Scientist: The surface this minibinder covers is mostly helical, a patch of leucines, phenylalanine and serines with charged residues around it. It belongs to an anti-sigma factor antagonist from Hyphomicrobiales.

The target sequence is: MNISEVRRADRLIVGPVGRLDSATAPILDRHLSALIQRGDTRLVLDLTGVDYISSTGLSVFLAAAKKIKLVAGGQLALAGLNSRIRLVFEMSGFLRLFPVFATVDEAVAQP

The starting binder, 87 residues long, is: SDEEARRRFLKWKQFIKDVKEFLDKNPDAPVEEARDFILNLIEEIVAEDFEGFSKKELTYLATALVGFLRVEVALEKAEKKERGENN

Here is the predicted structure of the unmutated complex.
């Protein structure tokens, strides 16, 4: 799993590519944990390149959210979900658990 | 640490397995019943993963997991049926 990083304003944009499943979730989890530990706690996950998210993939978002909740000024947002994944999140109610935006630009525009 | 992450993933896998088994055996359970089952399992298996989450947040999460995992179970069953028909 390739993971990109781009700084935009006071945010770090993290872009994993491919499937987020039990095989790849540990890779993203280690990456996010390292970023948060070094002080990058205003994160946007650019999921544009993600074509599948399993239940194990969800645990990565939850673990990152837990760590970020403990930091003053910390933020975690998701952006760029494809229409299939967004529909599943919407129908399940998962959109209410994270700030979710259609695009990275919208996520970065937040205060 | 890597060891903490590995333990968390193992607990999460066990938790998901138990929830999927419940949903598979109880396909017609009301969302509220399935949600409450998940909330009990969170306390039993993965409580550490949700430290700092309010009861309201956990209730939303458990409800969302019902929907998400029902889709996952349905997809897994469709995959098995396809392979069974072709094999």
């Amino acid at each position: 799993m390739n993971i990109s990083e781009v700084r935009r304003a006071d945010r770090l944009i993290v872009g994993p590519v491919g499937r987020l499943d039990s095989a790849t979730a540990p890779i993203l989890d280690r990456h996010l944990s390292a970023l948060i530990q070094r002080g990058d706690t205003r994160l946007v996950l650019d999921l544009t390149g993600v074509d599948y998210i399993s239940s194990t993939g969800l645990s990565v978002f939850l673990a990152a959210a837990k760590k970020i909740k403990l930091v003053a000024g910390g933020q975690l947002a998701l952006a760029g979900l494809n229409s299939r994944i967004r529909l599943v999140f919407e129908m399940s109610g998962f959109l209410r658990l994270f700030p979710v935006f259609a695009t990275v630009d919208e996520a970065v525009a937040q205060p | 640490s890597d060891e903490e992450a590995r333990r968390r993933f193992l607990k999460w896998k066990q938790f998901i397995k138990d929830v999927k088994e419940f949903l598979d055996k109880n396909p017609d359970a009301p969302v509220e019943e399935a949600r409450d089952f998940i909330l009990n399992l969170i306390e039993e298996i993965v409580a550490e993963d949700f430290e700092g989450f309010s009861k309201k947040e956990l209730t939303y999460l458990a409800t969302a997991l019902v929907g998400f995992l029902r889709v996952e179970v349905a997809l897994e069953k469709a995959e098995k049926k396809e392979r069974g028909e072709n094999n």

Colleague: All the structures and outcomes here come from a prediction model, so real binding may differ. Each mutant is made from the best design so far, the reference, and compared with it.

Scientist: Take binder arginine 8 to lysine, tryptophan 12 to histidine and leucine 61 to tyrosine. In helix 1, Arg8 forms a salt bridge with target Asp29, and Trp12 touches target Ser55, Ser59 and Leu62. In helix 3, Leu61 meets target Leu62, Phe94 and Leu97.

Colleague: That is a large predicted loss, with no reliable placement of the binder. Shrinking the tryptophan or pushing a hydroxyl among nonpolar residues could each be responsible.

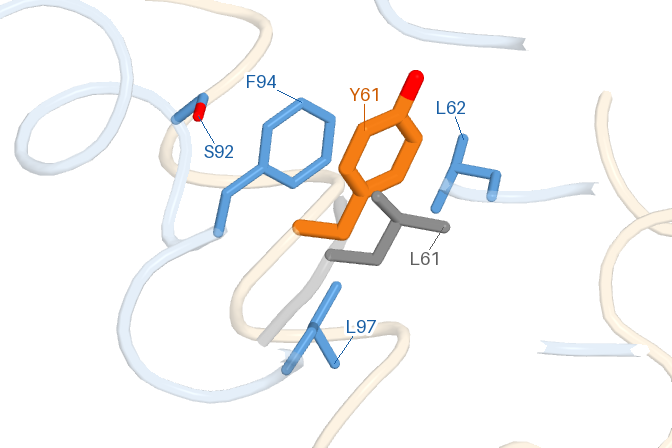
Leucine 61 to tyrosine, with the old side chain gray, the new one orange, and target Leu62, Ser92, Phe94 and Leu97 blue. Each close-up shows one of several predicted models, with close polar atoms joined by dashes; a bond that most other predictions lack is treated as absent in the text.

Scientist: What about glutamate 72 to valine and leucine 75 to lysine, in helix 3? Glu72 hydrogen-bonds to the backbone and side chain of target Ser55, while Leu75 grazes target Arg84.

Colleague: Computed binding goes down sharply, and the docking is uncertain. Valine cannot make those hydrogen bonds, and lysine may repel the arginine.

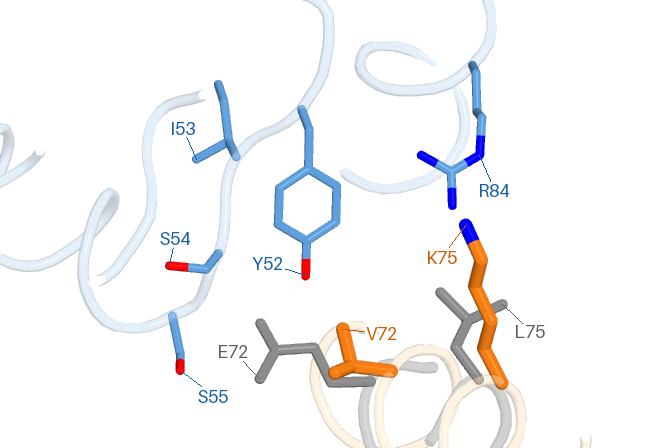
Glutamate 72 to valine and leucine 75 to lysine, overlaid on the reference pose, with target Tyr52, Ile53, Ser54, Ser55 and Arg84.

Scientist: And phenylalanine 53 to asparagine with phenylalanine 68 to alanine? Loop residue Phe53 rests on target Lys66, and Phe68 in helix 3 covers target Ser54, Ser55, Leu58 and Val88.

Colleague: This mutant is predicted to bind far worse and finds no convincing position. Removing both rings probably costs too much packing.

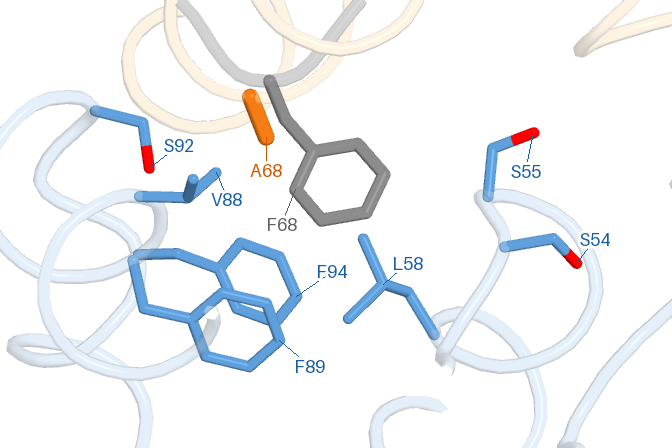
Phenylalanine 68 to alanine, near target Ser55, Leu58, Val88 and Phe94.

Scientist: How do isoleucine 16 to methionine and leucine 75 to phenylalanine fare? Ile16 in helix 1 lies against target Ser55, and Leu75 just reaches target Arg84.

Colleague: They are computed to be strongly unfavorable, leaving no trustworthy complex. Both swaps stay nonpolar, and the old contacts don't explain the result.

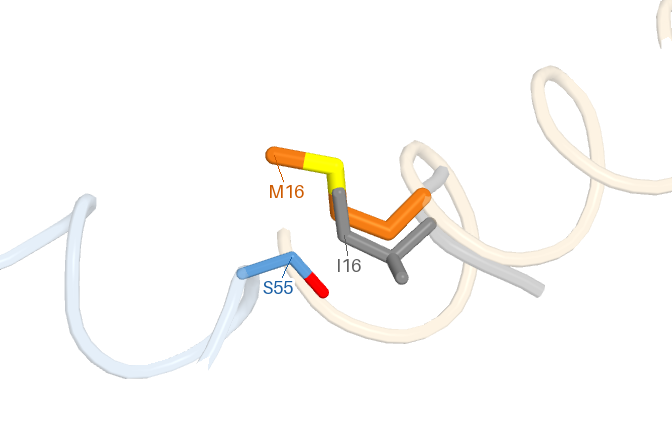
Isoleucine 16 to methionine, beside target Ser55.

Scientist: Consider arginine 8 to asparagine, glutamate 57 to glutamine and leucine 69 to alanine. Arg8 pairs with target Asp29. In helix 3, Glu57 pairs with target Lys69 and Leu69 brushes target Ser55.

Colleague: Computed binding goes down. Asn8 and Ala69 make no lasting contact, and Gln57 lies against target Leu97. The lost salt bridges may contribute, but binder Phe9 and Phe68 also lose some packing.

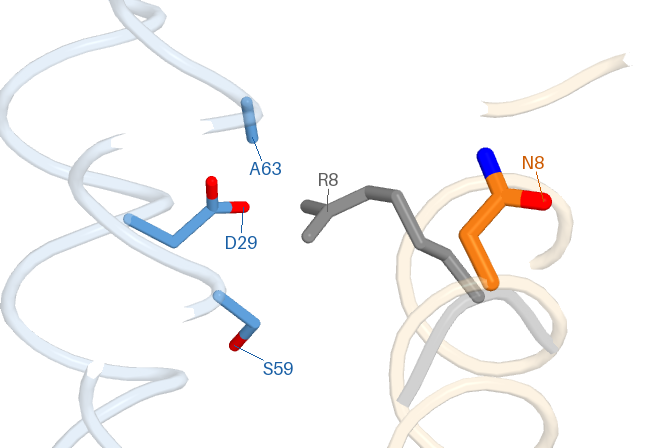
Arginine 8 to asparagine, with target Asp29, Ser59 and Ala63.

Scientist: What of arginine 8 to glutamate with tyrosine 60 to histidine? Arg8 has that bridge to target Asp29, and Tyr60 in helix 3 leans on target Arg96.

Colleague: Predicted binding is about unchanged, and the reference stays. Glu8 has no steady partner, and His60 only skims target Leu97. Unless the swaps offset each other, that salt bridge seems dispensable.

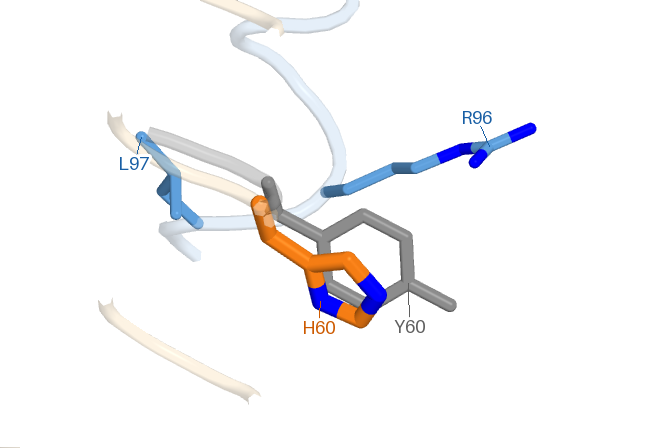
Tyrosine 60 to histidine, beside target Arg96 and Leu97.

Scientist: And aspartate 49 to methionine with glycine 52 to tyrosine? Asp49 in helix 2 hardly reaches target Lys66, and Gly52 in the following loop grazes target Lys69.

Colleague: That is a large predicted gain, and this mutant becomes the reference. Met49 meets target Ser59, while binder Tyr52 lies across target Lys66, Lys69 and Leu70. Lysine's long carbon chain offers a ring a nonpolar surface, which probably helps, though neither swap is tested alone.

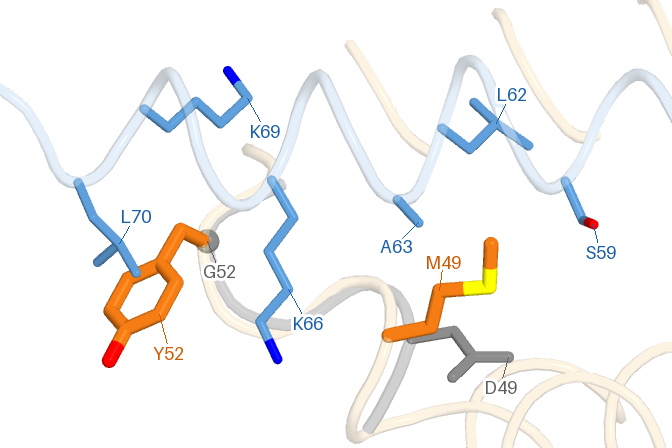
Glycine 52 to tyrosine and aspartate 49 to methionine, with target Ser59, Leu62, Lys66, Lys69 and Leu70.

Scientist: From there, take phenylalanine 9 to tyrosine and phenylalanine 50 to tryptophan. Phe9 in helix 1 covers target Ala25, Pro26, Asp29 and Val60, and Phe50 in helix 2 touches target Leu62.

Colleague: The pair is computed to be very unfavorable. Tyr9 keeps only target Ala25 and Pro26, Trp50 loses steady contact, and binder Glu48 loses its backbone hydrogen bond to target Lys66. Perhaps the larger rings don't fit.

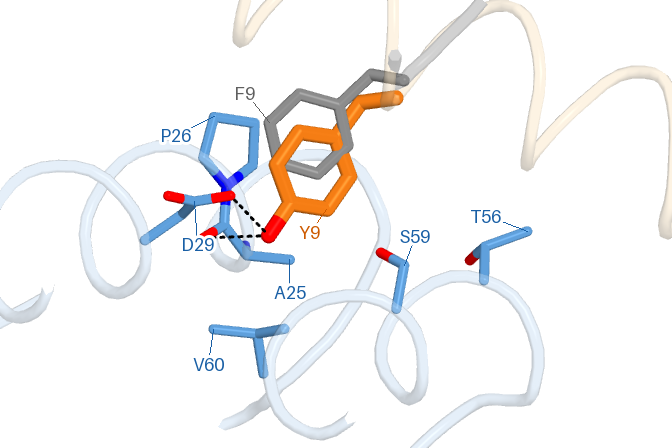
Phenylalanine 9 to tyrosine, near target Ala25, Pro26, Asp29 and Val60.

Scientist: What about phenylalanine 53 to tyrosine and glutamate 72 to histidine? Phe53 now touches target Lys66 and Lys69, and Glu72 still bonds to target Ser55.

Colleague: Computed binding goes down steeply, with no dependable pose. Histidine probably cannot mimic a carboxylate accepting bonds from both backbone and hydroxyl, though the tyrosine may also hurt.

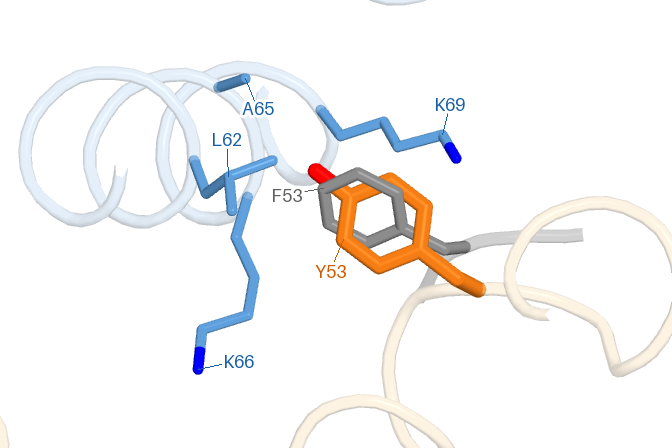
Phenylalanine 53 to tyrosine, with target Leu62, Ala65, Lys66 and Lys69.

Scientist: And phenylalanine 9 to lysine with glutamate 72 to tyrosine? Those are the ring on target Pro26 and Val60 and the acid on target Ser55.

Colleague: The predicted loss is large, and the binder's position is unresolved. A charge on a mostly nonpolar patch and a bulky ring at the serine both look like mismatches.

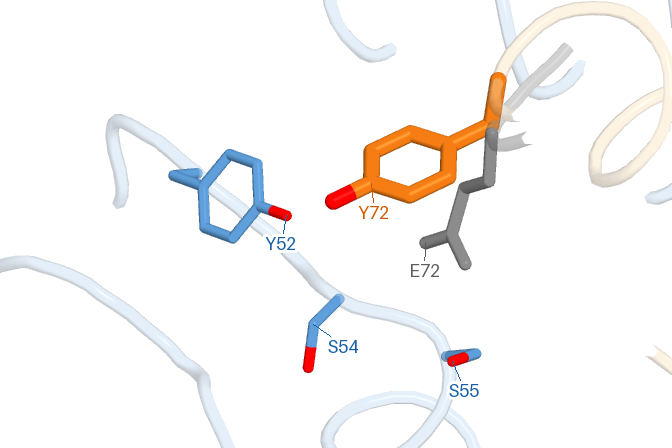
Glutamate 72 to tyrosine, overlaid on the reference pose, with target Tyr52, Ser54 and Ser55.

Scientist: Consider methionine 49 to leucine with tyrosine 60 to histidine. Met49 touches target Ser59, and Tyr60 touches target Arg96.

Colleague: It is a much poorer predicted binder. His60 keeps its partner, but Leu49 disengages, and binder Glu48 and Phe50 lose their holds on target Lys66 and Leu62. Since His60 appears in an earlier neutral mutant, I suspect the branched leucine unsettles helix 2.

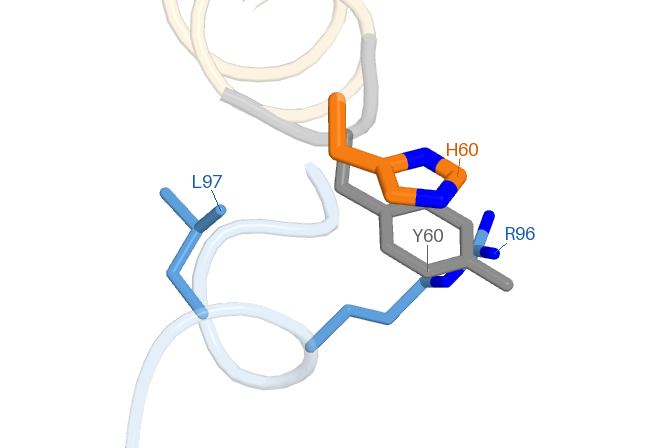
Tyrosine 60 to histidine, next to target Arg96 and Leu97.

Scientist: How about methionine 49 to leucine, tyrosine 52 to glycine and alanine 78 to lysine? Met49 meets target Ser59, Tyr52 covers target Lys66, Lys69 and Leu70, and Ala78 in helix 3 has no regular partner.

Colleague: This one is predicted to bind worse. Gly52 only brushes target Lys69, and Lys78 stays free. Here Leu49 does reach target Leu62 and Ala63, so its fit seems to depend on its neighbours. The missing ring is a plausible cost.

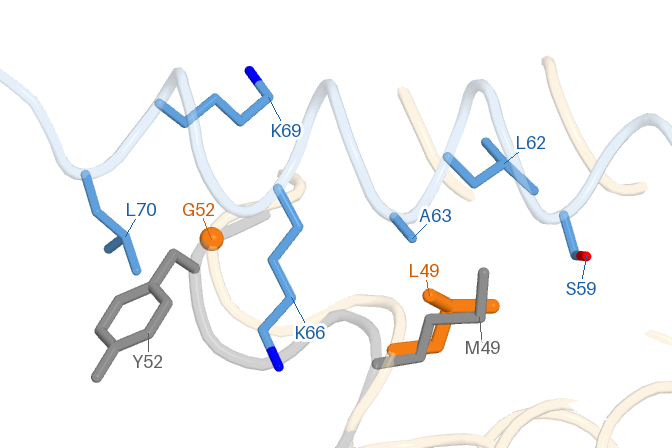
Methionine 49 to leucine and tyrosine 52 to glycine, with target Ser59, Leu62, Ala63, Lys66, Lys69 and Leu70.

Scientist: Take arginine 8 to glutamate, tryptophan 12 to tyrosine and alanine 64 to threonine. Arg8 pairs with target Asp29, Trp12 hydrogen-bonds to the backbone of target Ser55, and Ala64 in helix 3 touches target Phe94.

Colleague: Together they are computed to be strongly unfavorable. The binder shifts, with Glu8 bridging to target Lys66 and Thr64 meeting target Met91, Ser92 and Gly93. Tyr12 touches target Ser59, Leu62 and Ala63 but lacks the backbone bond, which may help hold the original pose.

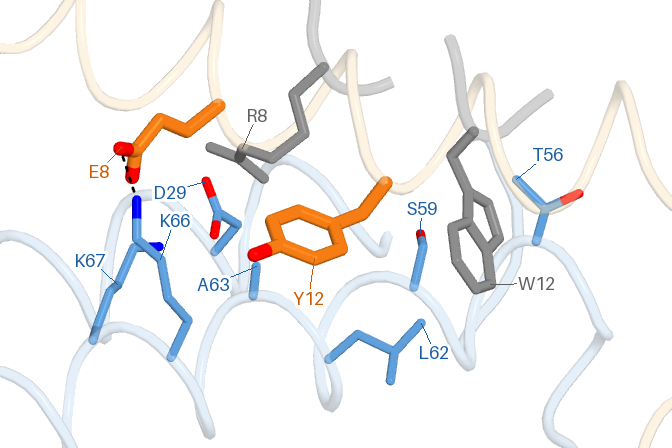
Tryptophan 12 to tyrosine and arginine 8 to glutamate, with target Asp29, Ser59, Leu62, Ala63 and Lys66.

Scientist: And glutamate 57 to glutamine, alanine 64 to tryptophan and glutamate 72 to threonine? The old residues contact target Lys69, Phe94 and Ser55, respectively.

Colleague: A large predicted loss follows, without a credible docking. Tryptophan may crowd the interface, and threonine is probably too short to reach the serine.

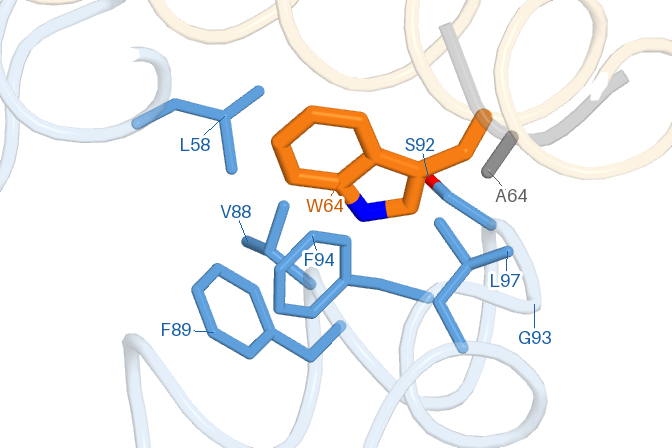
Alanine 64 to tryptophan, near target Leu58, Ser92, Gly93, Phe94 and Leu97.

Scientist: What of methionine 49 to leucine with glycine 67 to arginine? Met49 sits on target Ser59, and Gly67 in helix 3 skims target Ser92.

Colleague: The mutant is predicted to bind far worse. Arg67 lies against target Ser92, but Leu49 disengages, and the same Glu48 and Phe50 contacts vanish from the binder. That repetition suggests leucine fits poorly while binder Tyr52 is present.

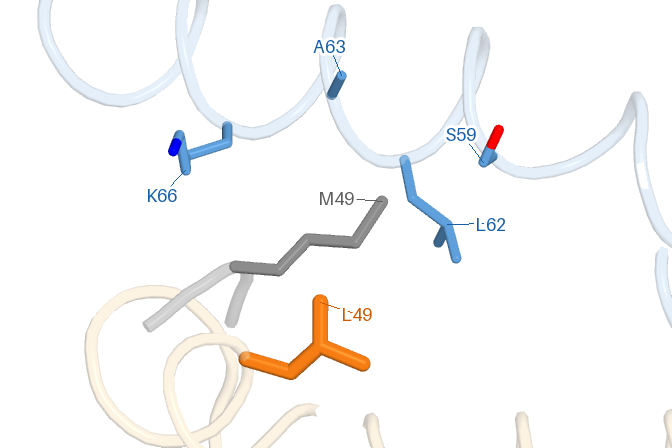
Methionine 49 to leucine, with target Ser59, Leu62, Ala63 and Lys66.

Scientist: Consider lysine 20 to leucine, tyrosine 52 to glutamine and glutamate 57 to glutamine. Lys20 in helix 1 grazes target Ser55, Tyr52 spans target Lys66, Lys69 and Leu70, and Glu57 pairs with target Lys69.

Colleague: Computed binding goes down a long way. Leu20 makes no steady contact, Gln52 still touches target Lys66 and Leu70, and both glutamines hydrogen-bond to target Lys69, Gln52 through backbone. With so much retained, the contacts don't explain the size of the drop.

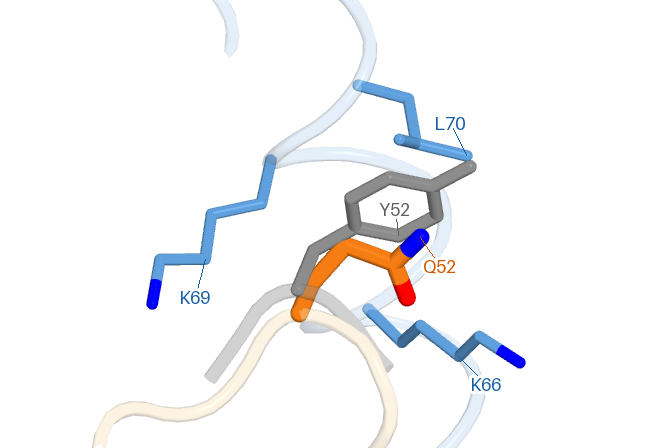
Tyrosine 52 to glutamine, against target Lys66, Lys69 and Leu70.

Scientist: How about aspartate 2 to leucine, glutamate 48 to arginine and methionine 49 to glycine? Asp2 in helix 1 just reaches target Arg30, Glu48 bonds to target Lys66, and Met49 touches target Ser59.

Colleague: It is a far poorer predicted binder, with no settled pose. Arginine may repel the lysine, and glycine may loosen helix 2.

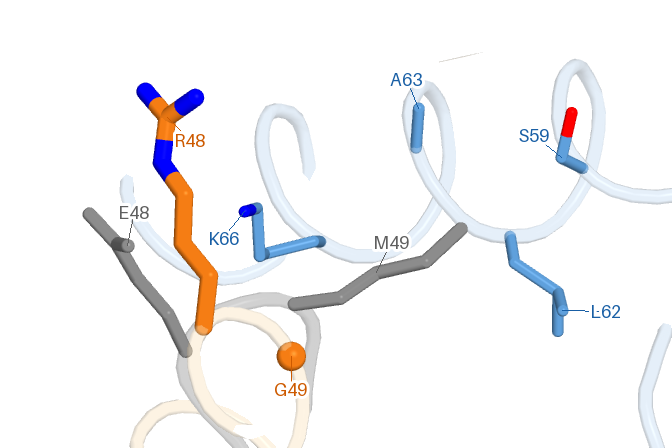
Methionine 49 to glycine and glutamate 48 to arginine, with target Ser59, Leu62, Ala63 and Lys66.

Scientist: And methionine 49 to aspartate, leucine 58 to valine and alanine 64 to asparagine? Met49 touches target Ser59, Ala64 touches target Phe94, and binder Leu58 in helix 3 has no lasting target contact.

Colleague: Computed binding goes up, making this the reference. Asp49 meets target Leu62, Val58 stays off the interface, and Asn64 lies against target Ser92 and Gly93. Binder Trp12 gains target Phe94, while binder Glu57 loses its salt bridge. A small amide may suit that polar spot, but the swaps can't be separated.

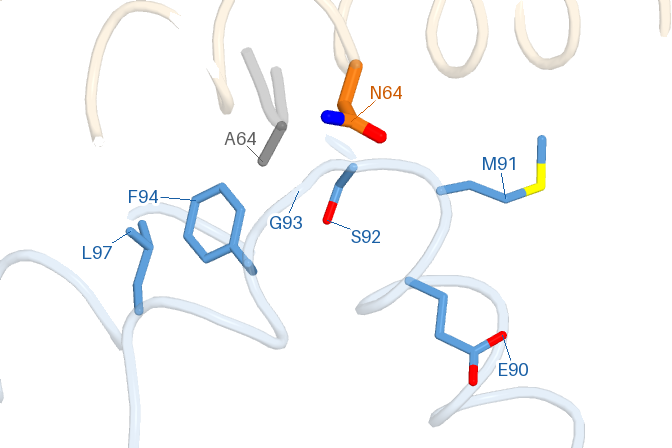
Alanine 64 to asparagine, near target Met91, Ser92, Gly93 and Phe94.

Scientist: Which design ranks highest overall?

Colleague: That one, which is predicted to bind far better than the start. It carries glycine 52 to tyrosine, leucine 58 to valine and alanine 64 to asparagine, with position 49 back at aspartate.

Its sequence is: SDEEARRRFLKWKQFIKDVKEFLDKNPDAPVEEARDFILNLIEEIVAEDFEYFSKKEVTYLATNLVGFLRVEVALEKAEKKERGENN

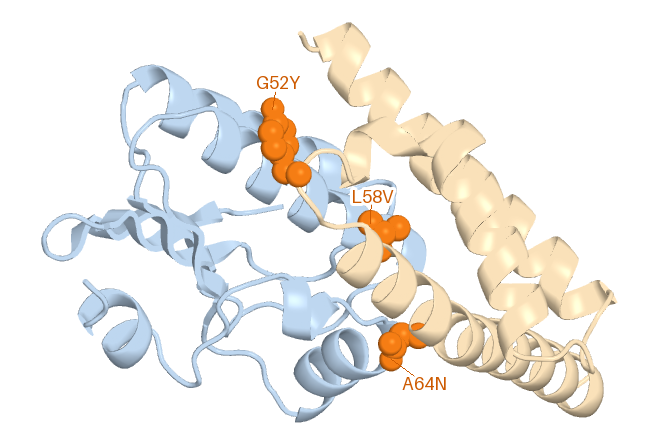
The whole final complex, with the target pale blue, the binder pale orange, and side chains that differ from the start as orange spheres.

Scientist: So what does this target want from a binder?

Colleague: The predictions favor a nonpolar core: binder Phe9 on target Pro26 and Val60, Trp12 and Phe50 on target Leu62, Phe53 on target Leu62 and Leu97, Leu61 on target Phe94, and Phe68 on target Leu58 and Val88. They also favor hydrogen bonds from binder Trp12 and Glu72 to target Ser55, and every mutant replacing either shows a large predicted loss.

Around that core, they favor a ring at binder position 52 across the target's lysines, acidic residues at 48 and 51 near target Lys66, and alanine or asparagine at 64. Position 49 accepts methionine or aspartate, and the salt bridges from binder Arg8 and Glu57 appear optional.

Because the swaps come in groups, each preference is an inference. Still, the predictions argue against resizing the core rings, putting leucine or glycine at binder position 49, crowding position 64, or giving up the carboxylate at 72.